# Shaping a minibinder against CheE

The site on chemotaxis protein CheE, from Alphaproteobacteria, poses a problem of mixed chemistry. Its largely helical surface sets hydrophobic side chains among acidic and basic ones, so a binder has to cover the former without burying the latter unpaired. Nothing here has been made or assayed: all structures and binding effects are computed.

Target sequence: MSEARVYTVRNRISEALLSRDGPTADRLVSDADAQVAGLATRIGAFVTERVAILTAFAEQPEEALFGGCRTIAEPAMNIAEVAEAAGLDAVGAVARGICVMIDGLISQGIWHTDALRLHLRALTLVHDQAGQPAALTIVEELRTLRRSLGFTE

Starting binder, 90 residues: MSASDLTEEELLKIIEKIHKKLKENKDKVPEGFMKRFEEAFEKVKEKGEDADPEDIRQLRIMAVATEENGMTIEDFGFLHKLRKKLKKKS

A model of the two together, with the target as the first chain:
């Protein structure tokens, strides 16, 4: 039987803090840190898997790249939706930018293959450089590129 | 067969078929897409051998994007959902 996870999580924490059969305060803090680290690792793996999918598209001929726009946009939006929770803000920003690119290119019927490919390649680079200042510069350069094409975010 | 292998005549025949399908579903097709599609198509028909290579490239990509690799009228619905998610985060 599946139950509401929000209710379960709150009850576990409250009971552990007040229960005598529960761990000490230091152990509860350590257990909570371990659970957070486990979630971040699972989200990181989720993101890494999707970055690999998008990296493979980056090298496809332009016809396959644009013919596959839905297959590109779905993992990109998935990354954008979860990346903040894993501390991957720059990765999420580039992934959101890929979605903005796909929406703009198709809605306007304009195929700037080099610009889309640059975003896909930048996603891999920013993912490899997570947390480094160079990643933020790449994010800003891509945002400027999208503005020059007339795309809003 | 990739769009880069099509002659201009073969491309235009495919584009005519796509144009009919887009018009039959114009309420689902982004206005900008339709406008650009029709502009490029008309320019290539009018200019023939003098057609701008960029217009021909755009038509080849549109033909592949709508016919061979799964871009369908339903995929324009996906783009609507994508745009909604993007605007909610701004």
């Amino acid at each position: 039987m599946s139950e509401a996870r929000v209710y379960t999580v709150r009850n576990r924490i409250s009971e552990a803090l007040l229960s005598r059969d529960g761990p000490t305060a230091d152990r509860l803090v350590s257990d909570a840190d371990a659970q957070v680290a486990g979630l971040a690792t699972r989200i990181g793996a989720f993101v890494t898997e999707r970055v690999a999918i998008l990296t493979a598209f980056a090298e496809q001929p332009e016809e396959a790249l644009f013919g596959g726009c839905r297959t590109i946009a779905e993992p990109a939006m998935n990354i954008a939706e979860v990346a903040e929770a894993a501390g991957l803000d720059a990765v999420g920003a580039v992934a959101r930018g890929i979605c903005v690119m796909i929406d703009g290119l198709i809605s306007q019927g304009i195929w700037h293959t080099d610009a889309l490919r640059l975003h896909l390649r930048a996603l891999t680079l920013v993912h490899d450089q997570a947390g480094q200042p160079a990643a933020l510069t790449i994010v800003e350069e891509l945002r400027t590129l999208r503005r020059s094409l007339g795309f809003t975010e | 067969m990739s769009a880069s292998d099509l002659t201009e005549e073969e491309l235009l025949k495919i584009i005519e078929k796509i144009h009919k399908k887009l018009k039959e579903n114009k309420d689902k097709v982004p206005e900008g897409f339709m406008k650009r599609f029709e502009e490029a198509f008309e320019k290539v028909k009018e200019k023939g051998e003098d057609a701008d290579p960029e217009d021909i490239r755009q038509l080849r990509i549109m033909a592949v994007a709508t016919e061979e690799n799964g871009m369908t009228i339903e995929d324009f619905g996906f783009l609507h959902k994508l745009r909604k998610k993007l605007k909610k985060k701004s």

Each design is compared with the parent sequence, the best binder up to that point. Mutations are always in the binder, and CheE residues are marked as the target's.

## Design 1

It seems that Ile61→Leu/Leu82→Ala is strongly unfavorable to predicted binding. In the parent, Ile61 of helix 3 rests on target Glu62, Phe66 and Trp111, and Leu82 of helix 4 on target Met77 and Cys99. The variant has no reliably modelled binding position, so the harm cannot be traced to either reshaped hydrophobic side chain.

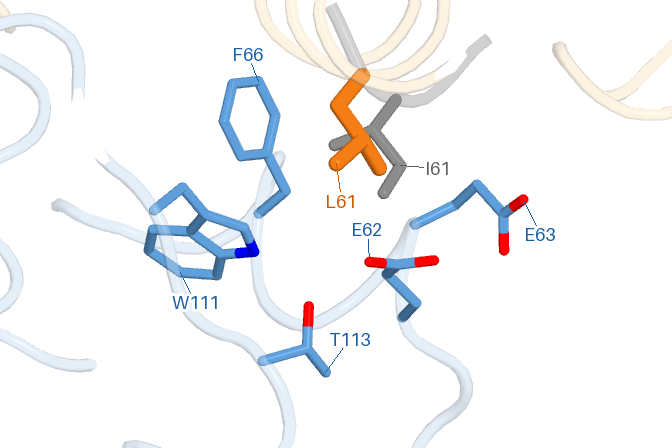
Ile61→Leu near target Glu62, Phe66 and Trp111, with the old side chain gray, the new one orange and target residues blue. In every panel, a dashed line is a polar contact in that particular model; the text counts only contacts that most of the models share.

## Design 2

The binder with Asp55→Ala/Thr66→Phe is a stronger predicted hit than the parent. Neither helix 3 position touches the target consistently, before or after. Nearby, Met62 gains target Phe66, while Ile61 trades target Trp111 for Glu63. The benefit may be indirect, through how the helix sits. Both mutations enter the parent sequence.

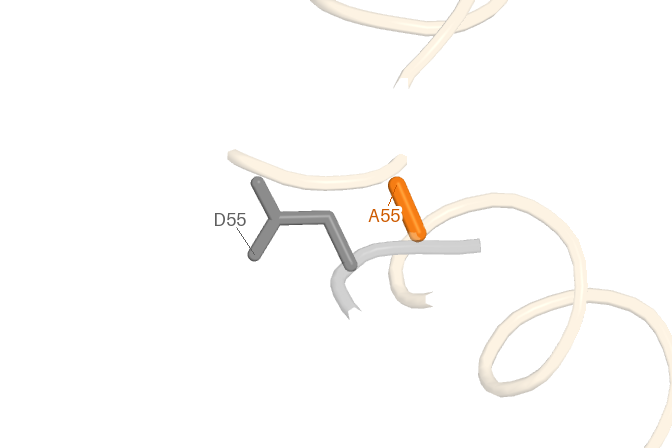
Asp55→Ala, with no target residue close enough to draw.

## Design 3

Phe76→Leu/Arg83→Leu lowers predicted affinity. In helix 4, Leu76 hardly reaches target Ile106, which the phenyl ring covered. Leu83 lies against target Cys99, Ile102 and Asp103, but gives up arginine's salt bridge to Asp103 and hydrogen bond to target Ser107. A carboxylate left beside a hydrocarbon is one plausible cost. The parent stays.

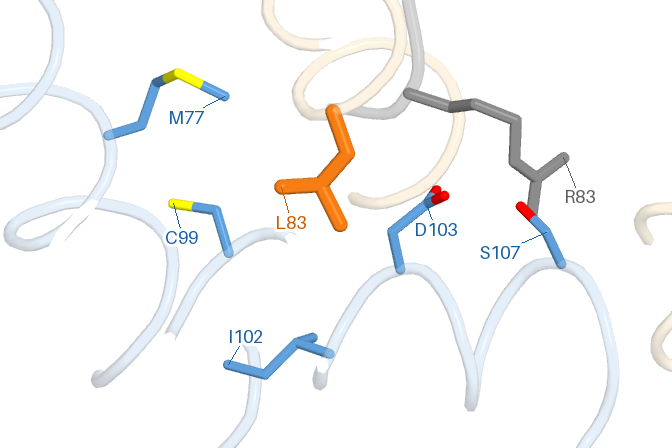
Arg83→Leu with target Cys99, Ile102, Asp103 and Ser107.

## Design 4

The Leu79→Asn/Leu82→Tyr variant looks like a worse binder than the parent in the model. Asn79 still meets target Ile106, but offers a polar amide to a nonpolar neighbor. Leu82 spans target Ala73, Met77 and Cys99, whereas tyrosine keeps only Met77, suggesting that the rigid ring fits poorly. Neither is kept.

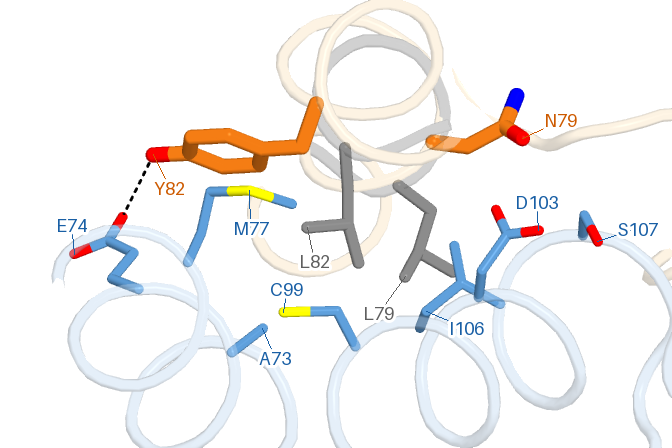
Leu79→Asn/Leu82→Tyr with target Ala73, Met77, Cys99 and Ile106.

## Design 5

Placed in the parent, Met71→Val/Phe78→Tyr seems unfavorable to computed binding. In the loop before helix 4, the shorter Val71 touches target Gly67 instead of Phe66. Tyr78 preserves the ring's contacts with target Arg70, Ala73 and Glu74 and adds a hydrogen bond to the Glu74 backbone. That bond does not rescue the pair, which is dropped.

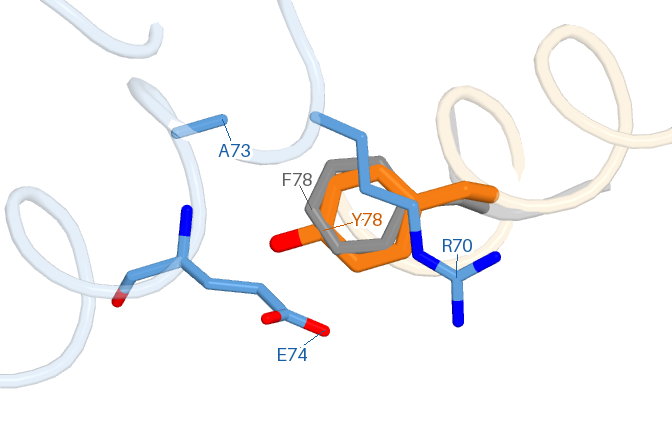
Phe78→Tyr with target Arg70, Ala73 and Glu74.

## Design 6

With Glu8→Leu/Asn69→Gln, the binder is a predicted hit comparable to the parent. Position 8, in helix 1, makes no lasting target contact either way. Loop residue Asn69 hydrogen-bonds to the backbone of target Glu63 and touches Gly67, while the longer glutamine leans on target Ala64 instead. The exchange appears tolerated, but the parent stays.

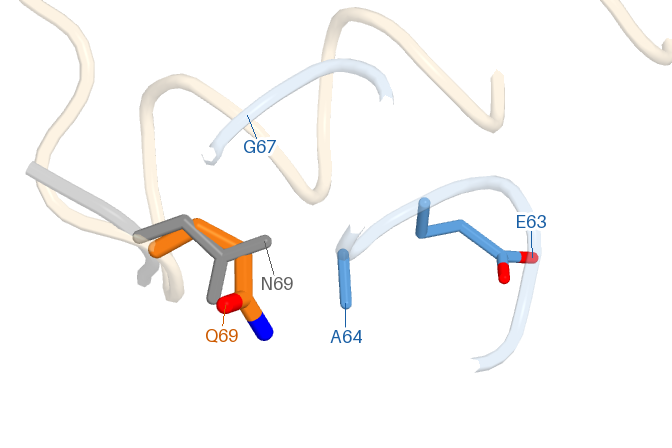
Asn69→Gln with target Glu63, Ala64 and Gly67.

## Design 7

Phe33→Leu/Phe76→Met sharply lowers predicted affinity. Phe33, in helix 2, covers target Phe66, Ile106 and Gly109 and makes a backbone-to-backbone hydrogen bond with Ser107; leucine retains only Ile106. Met76, like Leu76 earlier, just grazes that isoleucine. This patch probably needs broad aromatic cover, though the two losses cannot be separated. Both rings stay.

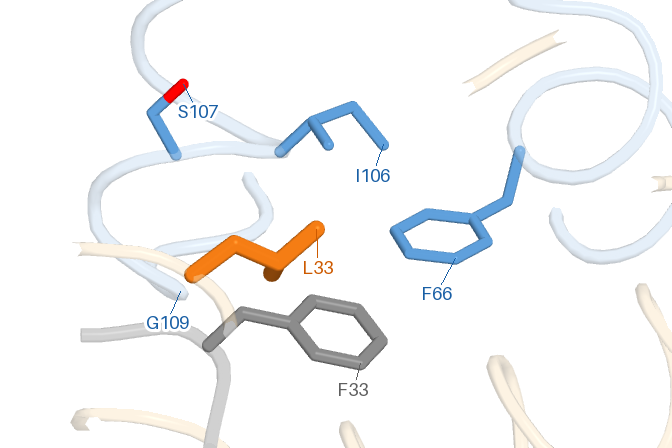
Phe33→Leu with target Phe66, Ile106, Ser107 and Gly109.

## Design 8

The Pro30→Val/Met71→Phe variant looks, by prediction, like a far worse binder. In the parent, these loop residues rest on target Ser107 and Phe66, respectively. Valine removes proline's backbone restraint and phenylalanine stiffens a flexible side chain, but with no dependable model of the complex, the cause is unresolved. The parent stays.

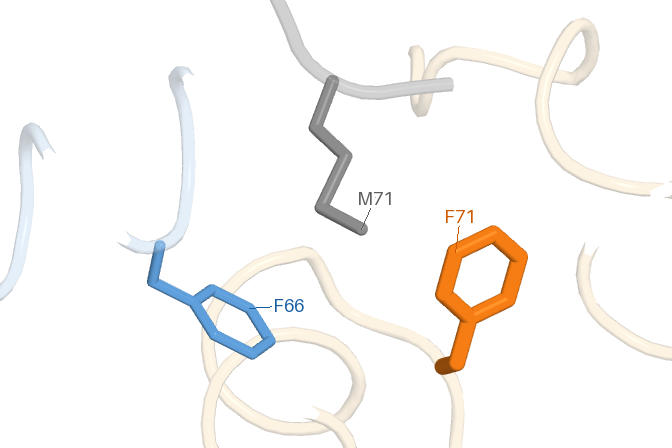
Met71→Phe near target Phe66, with the variant laid onto the parent's pose.

## Design 9

It seems that Phe78→Gln/Leu86→Met is very unfavorable to modelled binding. Gln78 hydrogen-bonds to target Arg70 but abandons Ala73 and Glu74. Leu86, late in helix 4, contacts target Met77, Arg96, Cys99 and Val100, with a backbone hydrogen bond to Arg96. Methionine loses Arg96 and Val100 and picks up Asp103. Arg83 also loses its bond to target Ser107, so the helix may sit differently. Neither mutation is kept.

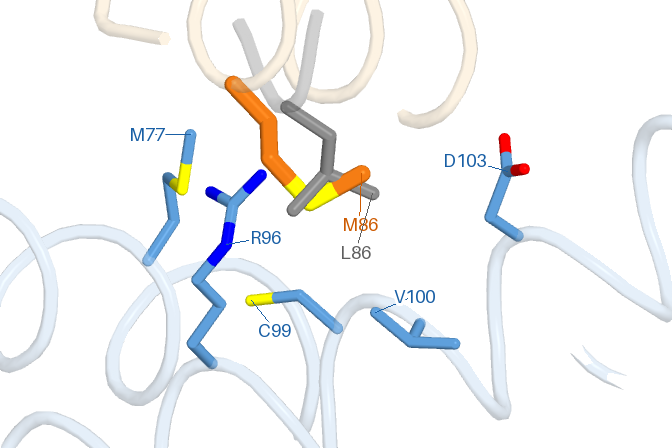
Leu86→Met with target Met77, Arg96, Cys99, Val100 and Asp103.

## Design 10

The binder with Phe78→Asp/Leu79→Tyr is a weaker predicted hit. Asp78 forms a salt bridge with target Arg70 but leaves Ala73 and Glu74. Tyr79 extends beyond target Ile106 to Cys69 and Ile102 and hydrogen-bonds to the Arg70 backbone, while Arg83 again lets go of target Ser107. The new polar bonds apparently do not repay what is lost, and the parent stays.

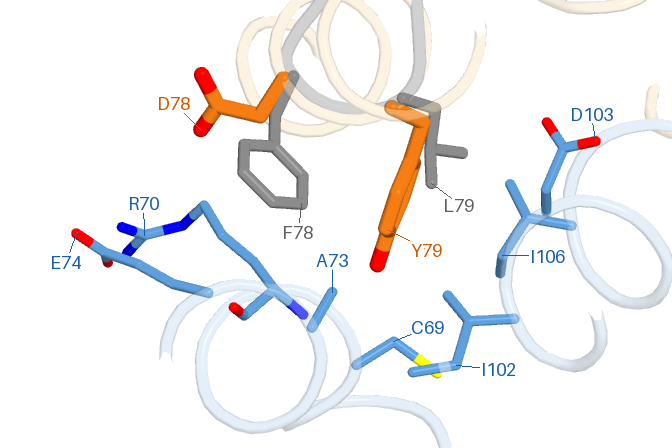
Phe78→Asp/Leu79→Tyr with target Cys69, Arg70, Ile102 and Ile106.

## Design 11

Gly32→Arg/Phe78→Arg reduces computed affinity. In helix 2, Arg32 hydrogen-bonds to target Gln108, which glycine only brushed. Arg78, however, brings positive charge close to target Arg70 and loses Ala73 and Glu74. Repulsion may contribute, but the opposite charge also fared poorly, so lost ring packing is a plausible shared cost. Both are discarded.

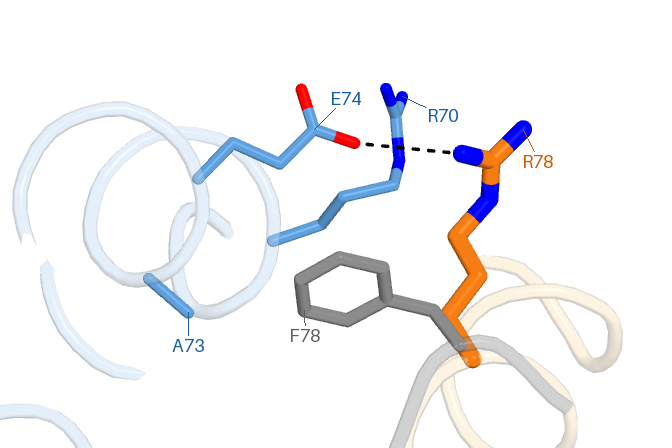
Phe78→Arg with target Arg70, Ala73 and Glu74.

## Design 12

The Arg36→Met/Leu86→Phe variant looks like a poorer binder in the prediction. In helix 2, Met36 keeps target Gly109 but not Ile110. Phe86 touches target Arg96 and Cys99, losing Met77, Val100 and the backbone hydrogen bond. The ring may be too bulky to let the helix settle here. The parent stays.

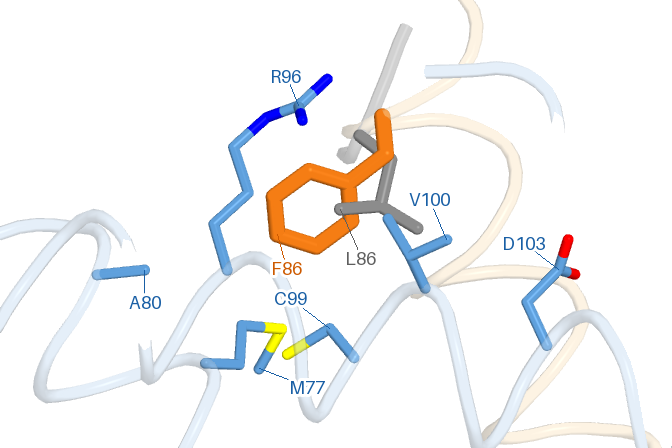
Leu86→Phe with target Met77, Arg96, Cys99 and Val100.

## Design 13

In the parent, Leu79→Met/Leu86→Arg seems unfavorable to predicted binding. Met79 adds target Ile102 to Ile106. Arg86 keeps Val100 and forms salt bridges with target Asp103 and Glu153, but leaves Met77, Cys99 and Arg96. As with methionine and phenylalanine at 86, the backbone bond to Arg96 disappears, which may outweigh the charge pairing. Neither is kept.

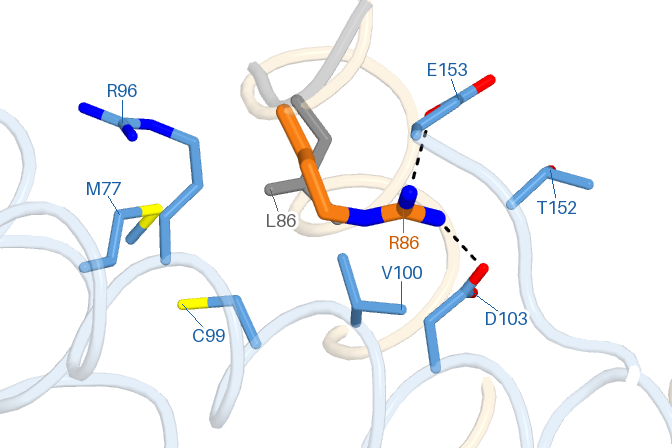
Leu86→Arg with target Arg96, Val100, Asp103 and Glu153.

## Design 14

The binder with Lys26→Glu/Asp27→Glu is a predicted hit on a par with the parent. Neither helix 1 position engages the target steadily in either version, which probably explains why even a charge reversal matters little. The parent is retained.

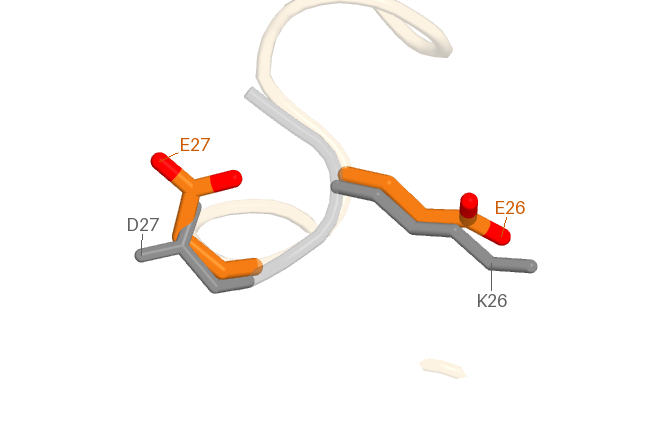
Lys26→Glu/Asp27→Glu, with no target residue near enough to show.

## Design 15

Pro30→Ala/Leu82→Met leaves predicted affinity about unchanged. Ala30 still touches target Ser107, so proline appears dispensable. Met82 preserves leucine's contacts with target Ala73, Met77 and Cys99 and adds Ile102 and Asp103. A flexible hydrophobic chain seems to fit here, although losses elsewhere, including Arg83's bond to target Ser107, may offset its added reach. The parent stays.

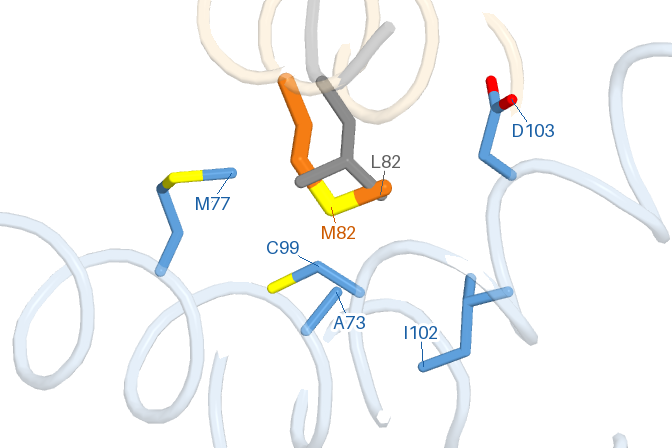
Leu82→Met with target Ala73, Met77, Cys99, Ile102 and Asp103.

## Design 16

The Ile15→Ala/Lys81→Glu variant looks like a better binder in the model. Neither position, in helix 1 and helix 4 respectively, has a persistent target contact before or after. Elsewhere, Arg60 gains a salt bridge with target Glu63, Asn69 reaches target Ala64 and Asp75 reaches target Cys69, while Leu82 loses target Ala73. These shifts may help, but the contacts do not show how the mutations cause them. Both join the parent sequence.

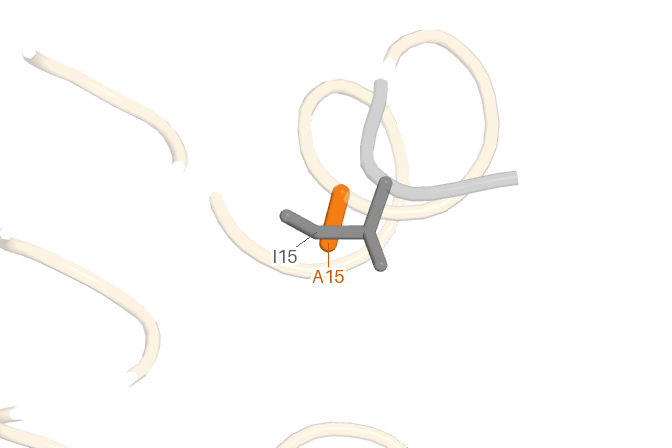
Ile15→Ala, with no target residue within drawing range.

## Design 17

It seems that Arg83→Lys/Leu86→Ala is favorable to predicted binding. Lys83 keeps the salt bridge to target Asp103, gives up the hydrogen bond to Ser107 and gains Val100. Ala86 releases target Cys99 and Val100 but retains its contact and backbone hydrogen bond with Arg96, a bond that every larger replacement lost. A small side chain may let the helix lie close while lysine takes over Val100, though neither mutation is tested alone. Both are carried forward.

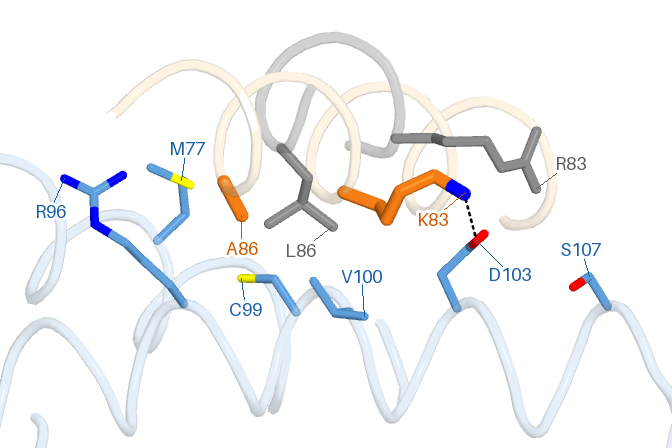
Arg83→Lys/Leu86→Ala with target Arg96, Cys99, Val100, Asp103 and Ser107.

## What CheE asks of a binder

Design 17 is the best overall, with a confidently modelled interface and far better predicted binding than the start. It carries Ile15→Ala/Asp55→Ala/Thr66→Phe/Lys81→Glu/Arg83→Lys/Leu86→Ala.

Final sequence: MSASDLTEEELLKIAEKIHKKLKENKDKVPEGFMKRFEEAFEKVKEKGEDADPEAIRQLRIMAVAFEENGMTIEDFGFLHELKKKAKKKS

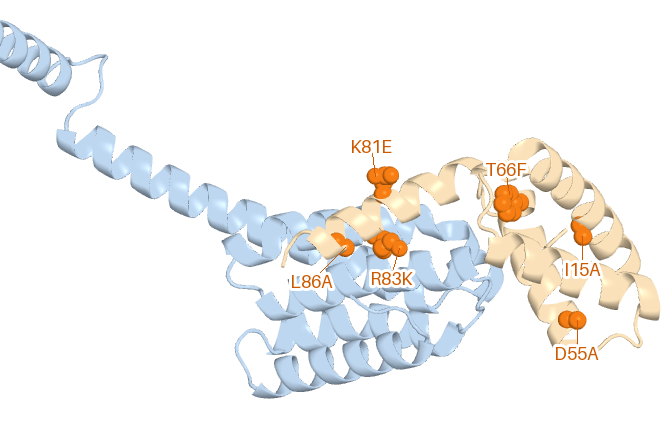
The final complex, with the target pale blue, the binder pale orange and side chains that differ from the start as orange spheres.

Because every design changes two positions, single-residue preferences are inferences. The predictions favor hydrophobic cover of target Ile106 by Phe33, Met71, Phe76 and Leu79, with Ile61 against target Phe66 and Trp111. Along helix 4, they favor phenylalanine at 78 over target Arg70 and Glu74, and leucine or methionine at 82 against target Met77. Position 83 suits a positive side chain facing target Asp103, and with lysine there, 86 suits alanine, its backbone bonded to target Arg96.

Other charge pairs in the final model link Arg57 to target Glu62, Arg60 to target Glu63, and Asp75 to target Arg70. Positions without direct contact also deserve attention, since four of the six retained mutations lie at such sites.

The predictions argue against replacing the rings at 33 and 76 with aliphatic chains, putting polar or charged groups at 78, removing the charge at 83, or going larger than leucine at 86. Here, a new hydrogen bond or salt bridge is not expected to help when it comes at the expense of close packing.